Scientist: The target is a lipid/polyisoprenoid-binding YceI-like domain-containing protein from Bacteria, and the binder is a 63-residue minibinder.
Target sequence: MFKLNLFKSAALALACASLAMTTLPAQAGVVKGHAGTTFTLTPVTFDTSGNPTKFTHTVDGVVRVFEIGNCTFHADVIVLPPKPNTADPWLLAGTFRITSANGATILNADAVGTATPDPANPALFLNFHYDVKFTGGTGAMTNARGTADVDGFAMFTDVATGKGNATWLLQGNVATRNHRHND
Starting binder sequence: MADLKRFIRHMVSFLKADPDIDEMRQTIDFDGQEYTLRAWYSRDEKRYYAEIRNEDGEELYAA

Predicted complex (target, then binder):
Amino acid sequence: MFKLNLFKSAALALACASLAMTTLPAQAGVVKGHAGTTFTLTPVTFDTSGNPTKFTHTVDGVVRVFEIGNCTFHADVIVLPPKPNTADPWLLAGTFRITSANGATILNADAVGTATPDPANPALFLNFHYDVKFTGGTGAMTNARGTADVDGFAMFTDVATGKGNATWLLQGNVATRNHRHND
Amino acid sequence: MADLKRFIRHMVSFLKADPDIDEMRQTIDFDGQEYTLRAWYSRDEKRYYAEIRNEDGEELYAA
Repeated sequence: MFKLNLFKSAALALACASLAMTTLPAQAGVVKGHAGTTFTLTPVTFDTSGNPTKFTHTVDGVVRVFEIGNCTFHADVIVLPPKPNTADPWLLAGTFRITSANGATILNADAVGTATPDPANPALFLNFHYDVKFTGGTGAMTNARGTADVDGFAMFTDVATGKGNATWLLQGNVATRNHRHND
Repeated sequence: MADLKRFIRHMVSFLKADPDIDEMRQTIDFDGQEYTLRAWYSRDEKRYYAEIRNEDGEELYAA
């Protein structure tokens, strides 16, 4: 069972930061993007019947982030399949990294989400969603905080090797005001 | 081919959902072949387009 308590702690910290920012307005910006990615899903653990119980999932590609341009996207995700013969979603948890073309700007995030087989071809197609929390970055994204949604569609291109492609949207908000300790 | 057409229909759907996007493009390796999928909005014609091309640039699907 994947623990969600890590993200409740992050939500409390964001609430405290919002109270501190009421005396100095934070710079908040819309973060929007669209992406084409490739992925590899690799089984890691199995039950006694030989069914996978956990996968590693790596994602690489391009996300075009509005007002930044084409960025390199990378994710490392743990995937927990539902128990056999249930309608429960696949559970997803991992980290995202978005890197600008010149490498000067990095935006890091934690992400938690779900995926559901698409009935048009449930063996190959998945619809997915992530709740994204920004955890910092470099350059223009130094001390970045905020949240976003990712919604997308994935297609396995080689089931035997766990490889496929996805297309998805990113939409949310980020605040990047620098805070110096004891300025 | 039906799987690739399903994929590009999602690309068109995302294009329609966000008016700030004029084009989505992705290369997919499928069944040992490389395909380029492109979906876009023509401002002059006020319509959405989708196409799939093979490695040689041959158009295999257009909508």
Everything we say here about structure and binding is inferred by computation, not observed in an experiment. The first mutant is R6M/F7Y/H10Y/Q26I: three swaps on the binder's first helix and one on its first strand. How does it fare against the start?

Colleague: It is predicted to be strongly damaging, so the start remains the running best. There, Arg6 forms a salt bridge with the target's Asp118, Phe7 and His10 sit against its Phe153, and Gln26 hydrogen-bonds to its Asn165. The mutant has no reliable modelled placement, so its contacts can't be read, and four swaps together can't be told apart.

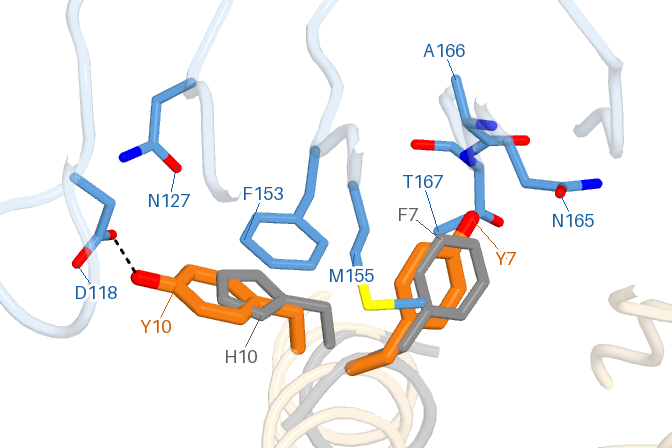
Close-up of F7Y and H10Y, with the old side chains gray, the new ones orange and the target's residues blue, including Asp118, Asn127, Phe153 and Met155. Dashes in these pictures mark polar contacts in a single prediction; some don't hold up in repeat predictions, and the text doesn't count them.

Scientist: Next is D3L, near the start of the same helix. What does losing that acid do?

Colleague: Almost nothing: it is predicted to be tolerated, level with the start, and isn't carried forward. Asp3 lies against the target's Phe125; Leu3 keeps that contact and adds Leu124. The extra greasy contact probably adds little at this edge.

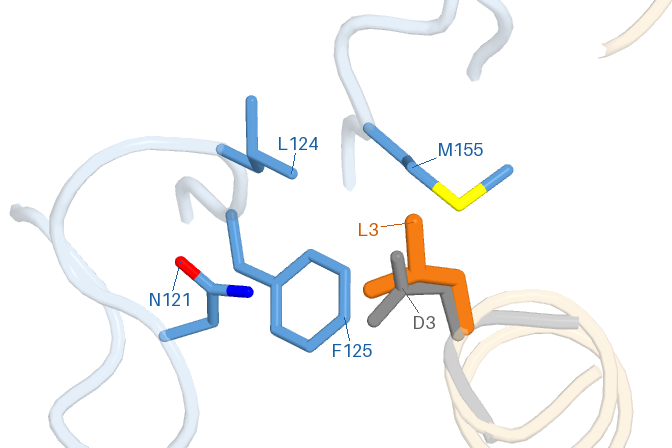
Close-up of D3L, with the target's Asn121, Leu124, Phe125 and Met155.

Scientist: Then F14A/M24R, with one swap late in the helix and one on the first strand?

Colleague: By the score it is far inferior, and the start stands. Phe14 covers the target's Gly152, Thr167, Trp168 and Leu169, while Ala14 reaches only Leu169. Arg24 still touches the target's His34 and gains a hydrogen bond to it. The lost packing may be what hurts, though the pair isn't separated.

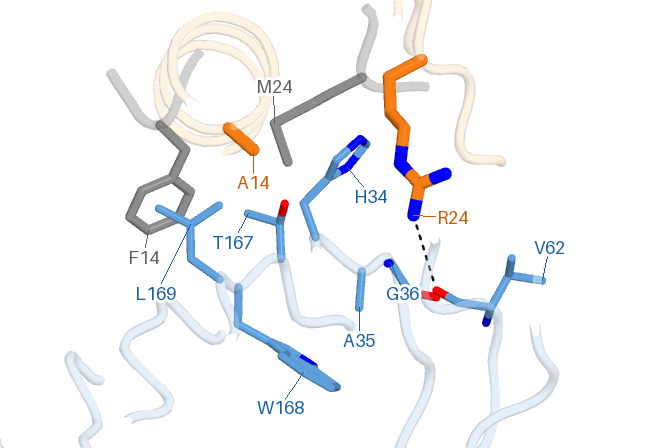
Close-up of F14A and M24R, with the target's His34, Gly36, Thr167, Trp168 and Leu169 among the residues drawn.

Scientist: What about E23A/I28L, both on the first strand?

Colleague: This mutant is a much poorer predicted binder, so nothing changes in the running best. Yet Leu28 keeps Ile28's contacts with the target's Met155 and Asn165. The backbone at Ala23 gains a hydrogen bond to His34, and the backbone at Asp29 gains one to Thr157. The contacts don't explain the drop.

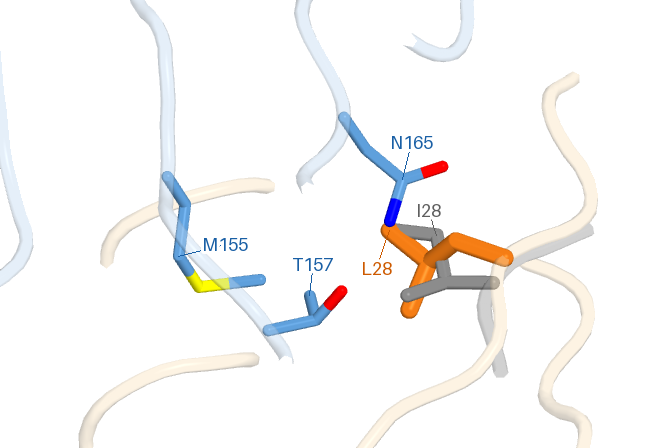
Close-up of I28L, with the target's Met155, Thr157 and Asn165.

Scientist: And I28F/F30M, which moves the aromatic ring two residues along that strand?

Colleague: It is expected to reduce affinity, and the start is kept. Phe28 holds Met155 and Asn165 and adds the target's Thr157; Met30 keeps Phe30's contacts with Met155 and Thr157. On paper nothing is lost, so the contacts leave this result unexplained too.

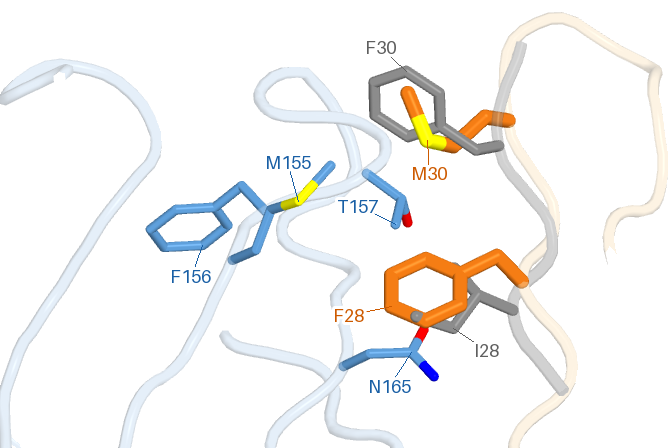
Close-up of I28F and F30M, with the target's Met155, Phe156, Thr157 and Asn165.

Scientist: H10K puts a longer, charged side chain mid-helix. Does that matter?

Colleague: Yes, it is a better predicted binder and becomes the running best. His10 only rests against the target's Phe153. Lys10 keeps that contact, forms a salt bridge with Asp118 and hydrogen-bonds to Asn127. The likely reason is charge: a positive side chain now meets a negative one.

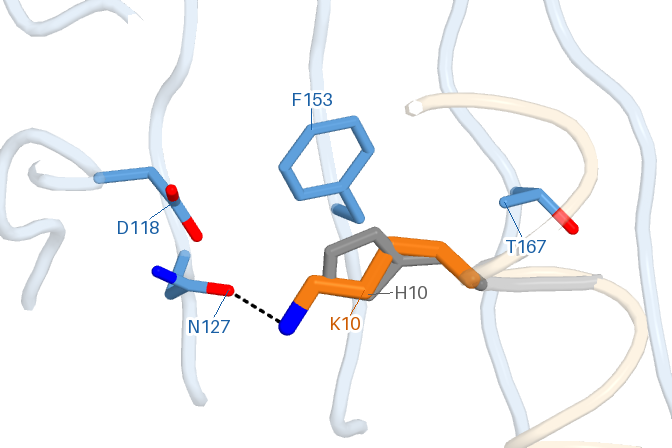
Close-up of H10K, with the target's Asp118, Asn127, Phe153 and Thr167.

Scientist: On top of Lys10, how does F7L/F14L/D20N/I21V do? That is two helix swaps and two in the loop after it.

Colleague: It is predicted to be severely damaging, and the Lys10 design stays in front. Before the swaps, Phe7 and Phe14 fill much of the helix's contact surface, Asp20 forms a salt bridge with the target's Lys32, and Ile21 touches His34 and Phe66. Afterwards the model settles on no trustworthy pose, so no single swap can be blamed.

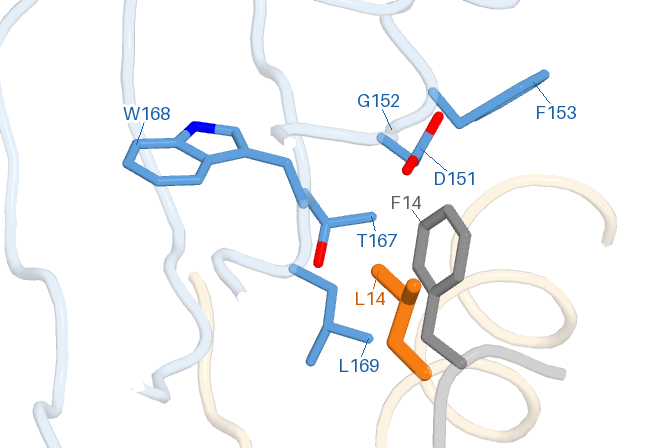
Close-up of F14L in the four-swap mutant, with the target's Asp151, Gly152, Phe153, Thr167, Trp168 and Leu169.

Scientist: F14L returns in F14L/D56K, now with a charge reversal in a distant loop. What happens?

Colleague: This mutant is superior by the score, and both swaps are carried forward. Leu14 keeps the target's Phe153, Thr167 and Leu169 but gives up Gly152. Residue 56 has no steady target contact before or after. Arg6 even loses its salt bridge with Asp118, so the contacts don't account for the gain, and neither swap can claim it.

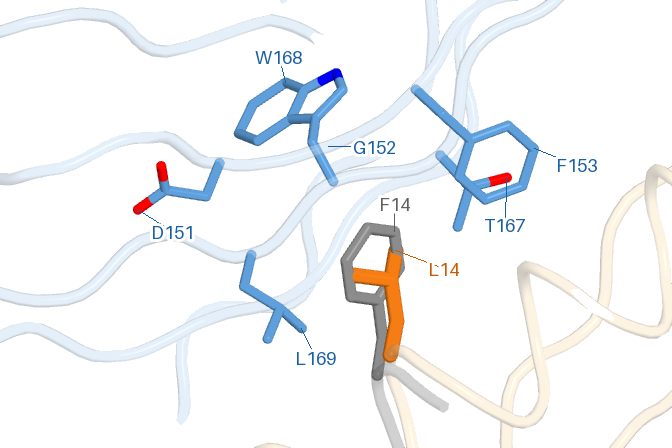
Close-up of F14L in the mutant with D56K, with the target's Asp151, Gly152, Phe153, Thr167, Trp168 and Leu169.

Scientist: F7Y now comes alone. Does one added hydroxyl change much?

Colleague: Enough to make it a poorer predicted binder, so Phe7 stays. Tyr7 keeps the target's Phe153, Met155, Asn165, Ala166 and Thr167, loses Phe125, and gains hydrogen bonds to the backbone of Ala166 and Thr167. Those don't seem to repay the cost of placing a polar group in a largely greasy setting.

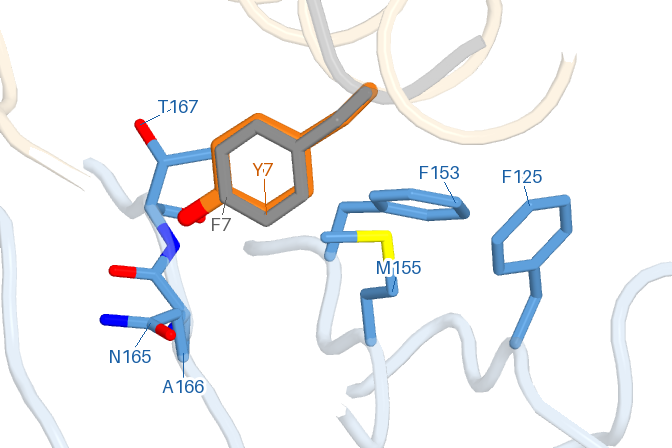
Close-up of F7Y, with the target's Phe125, Phe153, Met155, Asn165, Ala166 and Thr167.

Scientist: M24L/Q26N/F30L/E34I covers three positions on the first strand and one on the second. Where does it land?

Colleague: Ahead: it is predicted to be advantageous, and all four swaps enter the running best. Asn26 keeps every contact of Gln26, including hydrogen bonds to the target's Asn165 and Thr167 and to the backbone of Ala166. Leu24 stays on His34 but trades Leu169 for Thr167; Leu30 keeps Thr157 and drops Met155. Residue 34 touches nothing steadily either way. The contacts don't show where the gain comes from.

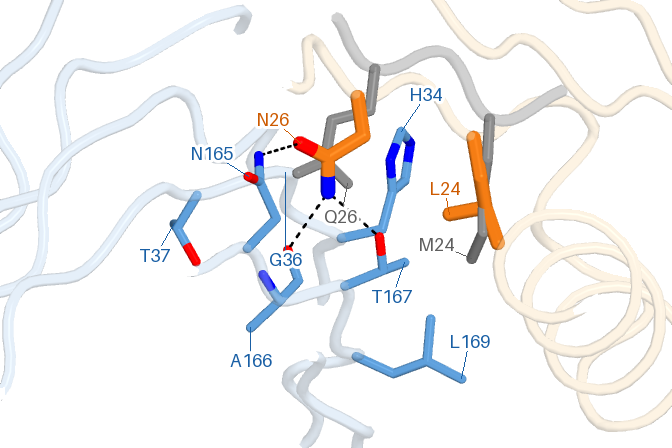
Close-up of M24L and Q26N, with the target's His34, Gly36, Thr37, Asn165, Ala166, Thr167 and Leu169.

Scientist: Suppose N26L replaces that new amide with a greasy side chain of similar size?

Colleague: Predicted affinity falls sharply, and Asn26 is retained. Leu26 still lies against the target's Gly36, but every hydrogen bond from this side chain, to Asn165, Thr167 and the backbone of Ala166, is gone. Leucine can't form them, which probably explains much of the loss.

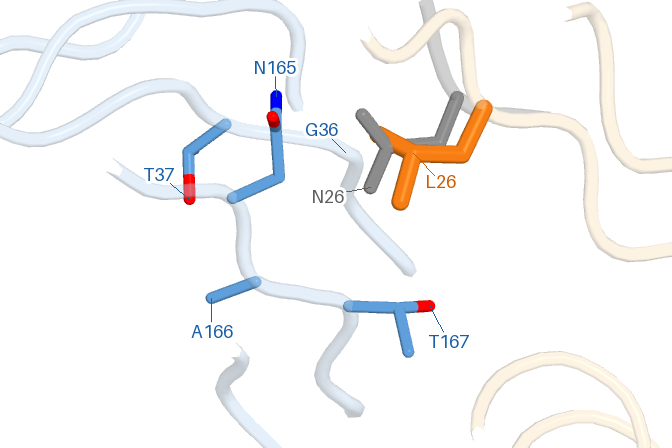
Close-up of N26L, with the target's Gly36, Thr37, Asn165, Ala166 and Thr167.

Scientist: K10H/L14F puts the starting residues back at two helix positions. What is the verdict?

Colleague: Far inferior by the score, so Lys10 and Leu14 remain. His10 keeps the target's Phe153 but loses Phe125, the salt bridge with Asp118 and the hydrogen bond to Asn127. Phe14 regains Gly152 and keeps Leu14's other contacts. Losing the charge pairing is a plausible cause, but the two swaps came together.

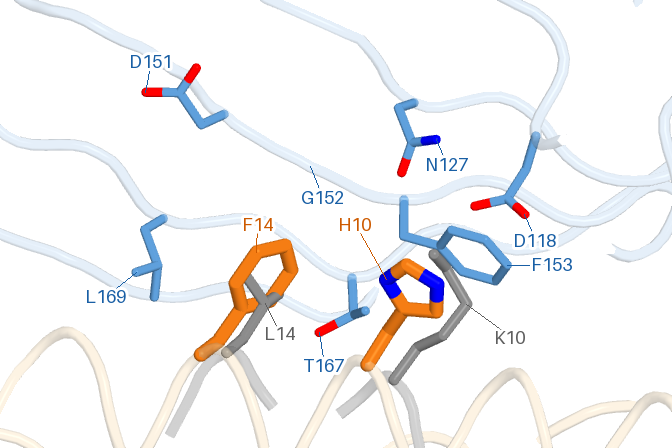
Close-up of K10H and L14F, with the target's Asp118, Asn127, Phe153, Thr167 and Leu169 among the residues drawn.

Scientist: E23R flips a charge at the start of the first strand. How is it predicted to behave?

Colleague: As a strongly damaging swap; Glu23 stays. Glu23 makes only slight contact with the target's His34, whereas Arg23 comes near the target's Arg64. Two positive charges close together repel, which may be the problem.

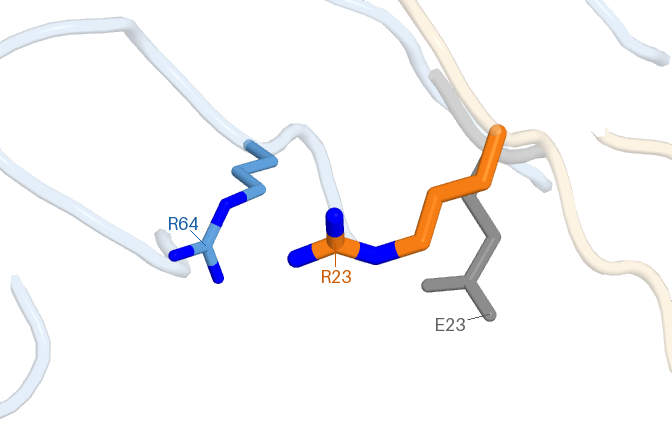
Close-up of E23R, with the target's Arg64.

Scientist: And R25V, two residues further on?

Colleague: No real difference: it is predicted to be tolerated, and the running best is unchanged. Both Arg25 and Val25 only graze the target's Gly36, so there is little here to win or lose.

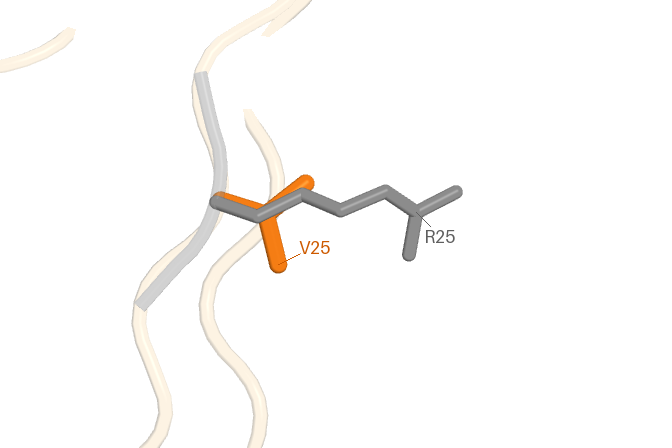
Close-up of R25V, where no target residue is close enough to be drawn.

Scientist: The last mutant is F7L, keeping position 7 greasy but without the ring. Does it hold up?

Colleague: It doesn't; it is a far poorer predicted binder, and Phe7 is kept. Leu7 touches only the target's Phe153 and Met155, losing Phe125, Asn165, Ala166 and Thr167. The smaller side chain probably fills the site less well.

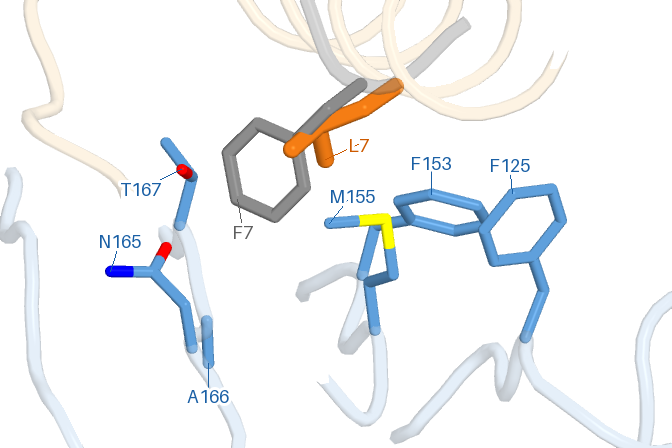
Close-up of F7L, with the target's Phe125, Phe153, Met155, Asn165, Ala166 and Thr167.

Scientist: So which design finishes as the overall best?

Colleague: The one carrying H10K, F14L, D56K, M24L, Q26N, F30L and E34I. It is predicted to be far better than the start.
Final binder sequence: MADLKRFIRKMVSLLKADPDIDELRNTIDLDGQIYTLRAWYSRDEKRYYAEIRNEKGEELYAA

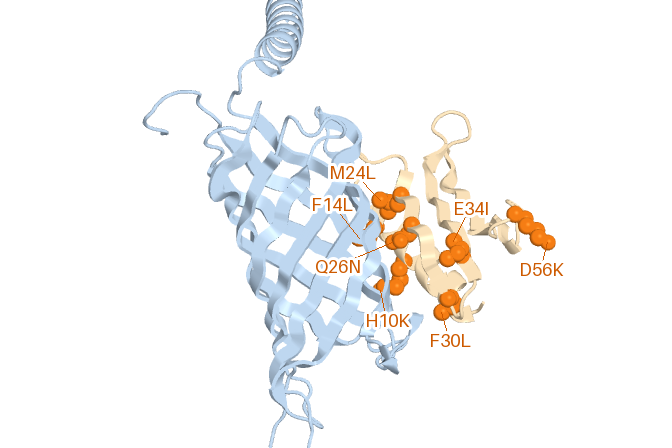
The whole final complex, with the target pale blue, the binder pale orange and the side chains that differ from the start shown as orange spheres.

Scientist: What does this target want from a binder, then?

Colleague: The predictions favor a greasy helix face with one well-placed positive charge, beside a strand that offers an amide. Position 7 wants phenylalanine against Phe153, Met155 and Ala166: tyrosine and leucine each do worse alone. Position 10 favors lysine, near the target's Asp118 and Asn127. Position 26 wants asparagine or glutamine to hydrogen-bond around Asn165 and Ala166; leucine there is costly.

Other lessons are softer. Leucine at 14, 24 and 30 appears in the best design, but it always arrived with other swaps. Isoleucine at 28 is the safer choice, since leucine and phenylalanine appear there only in poorer pairs. Asp18 and Asp20 sit well beside the target's Lys32, though neither was tested alone. Avoid a positive charge at 23, near the target's Arg64, and expect little from D3L or R25V.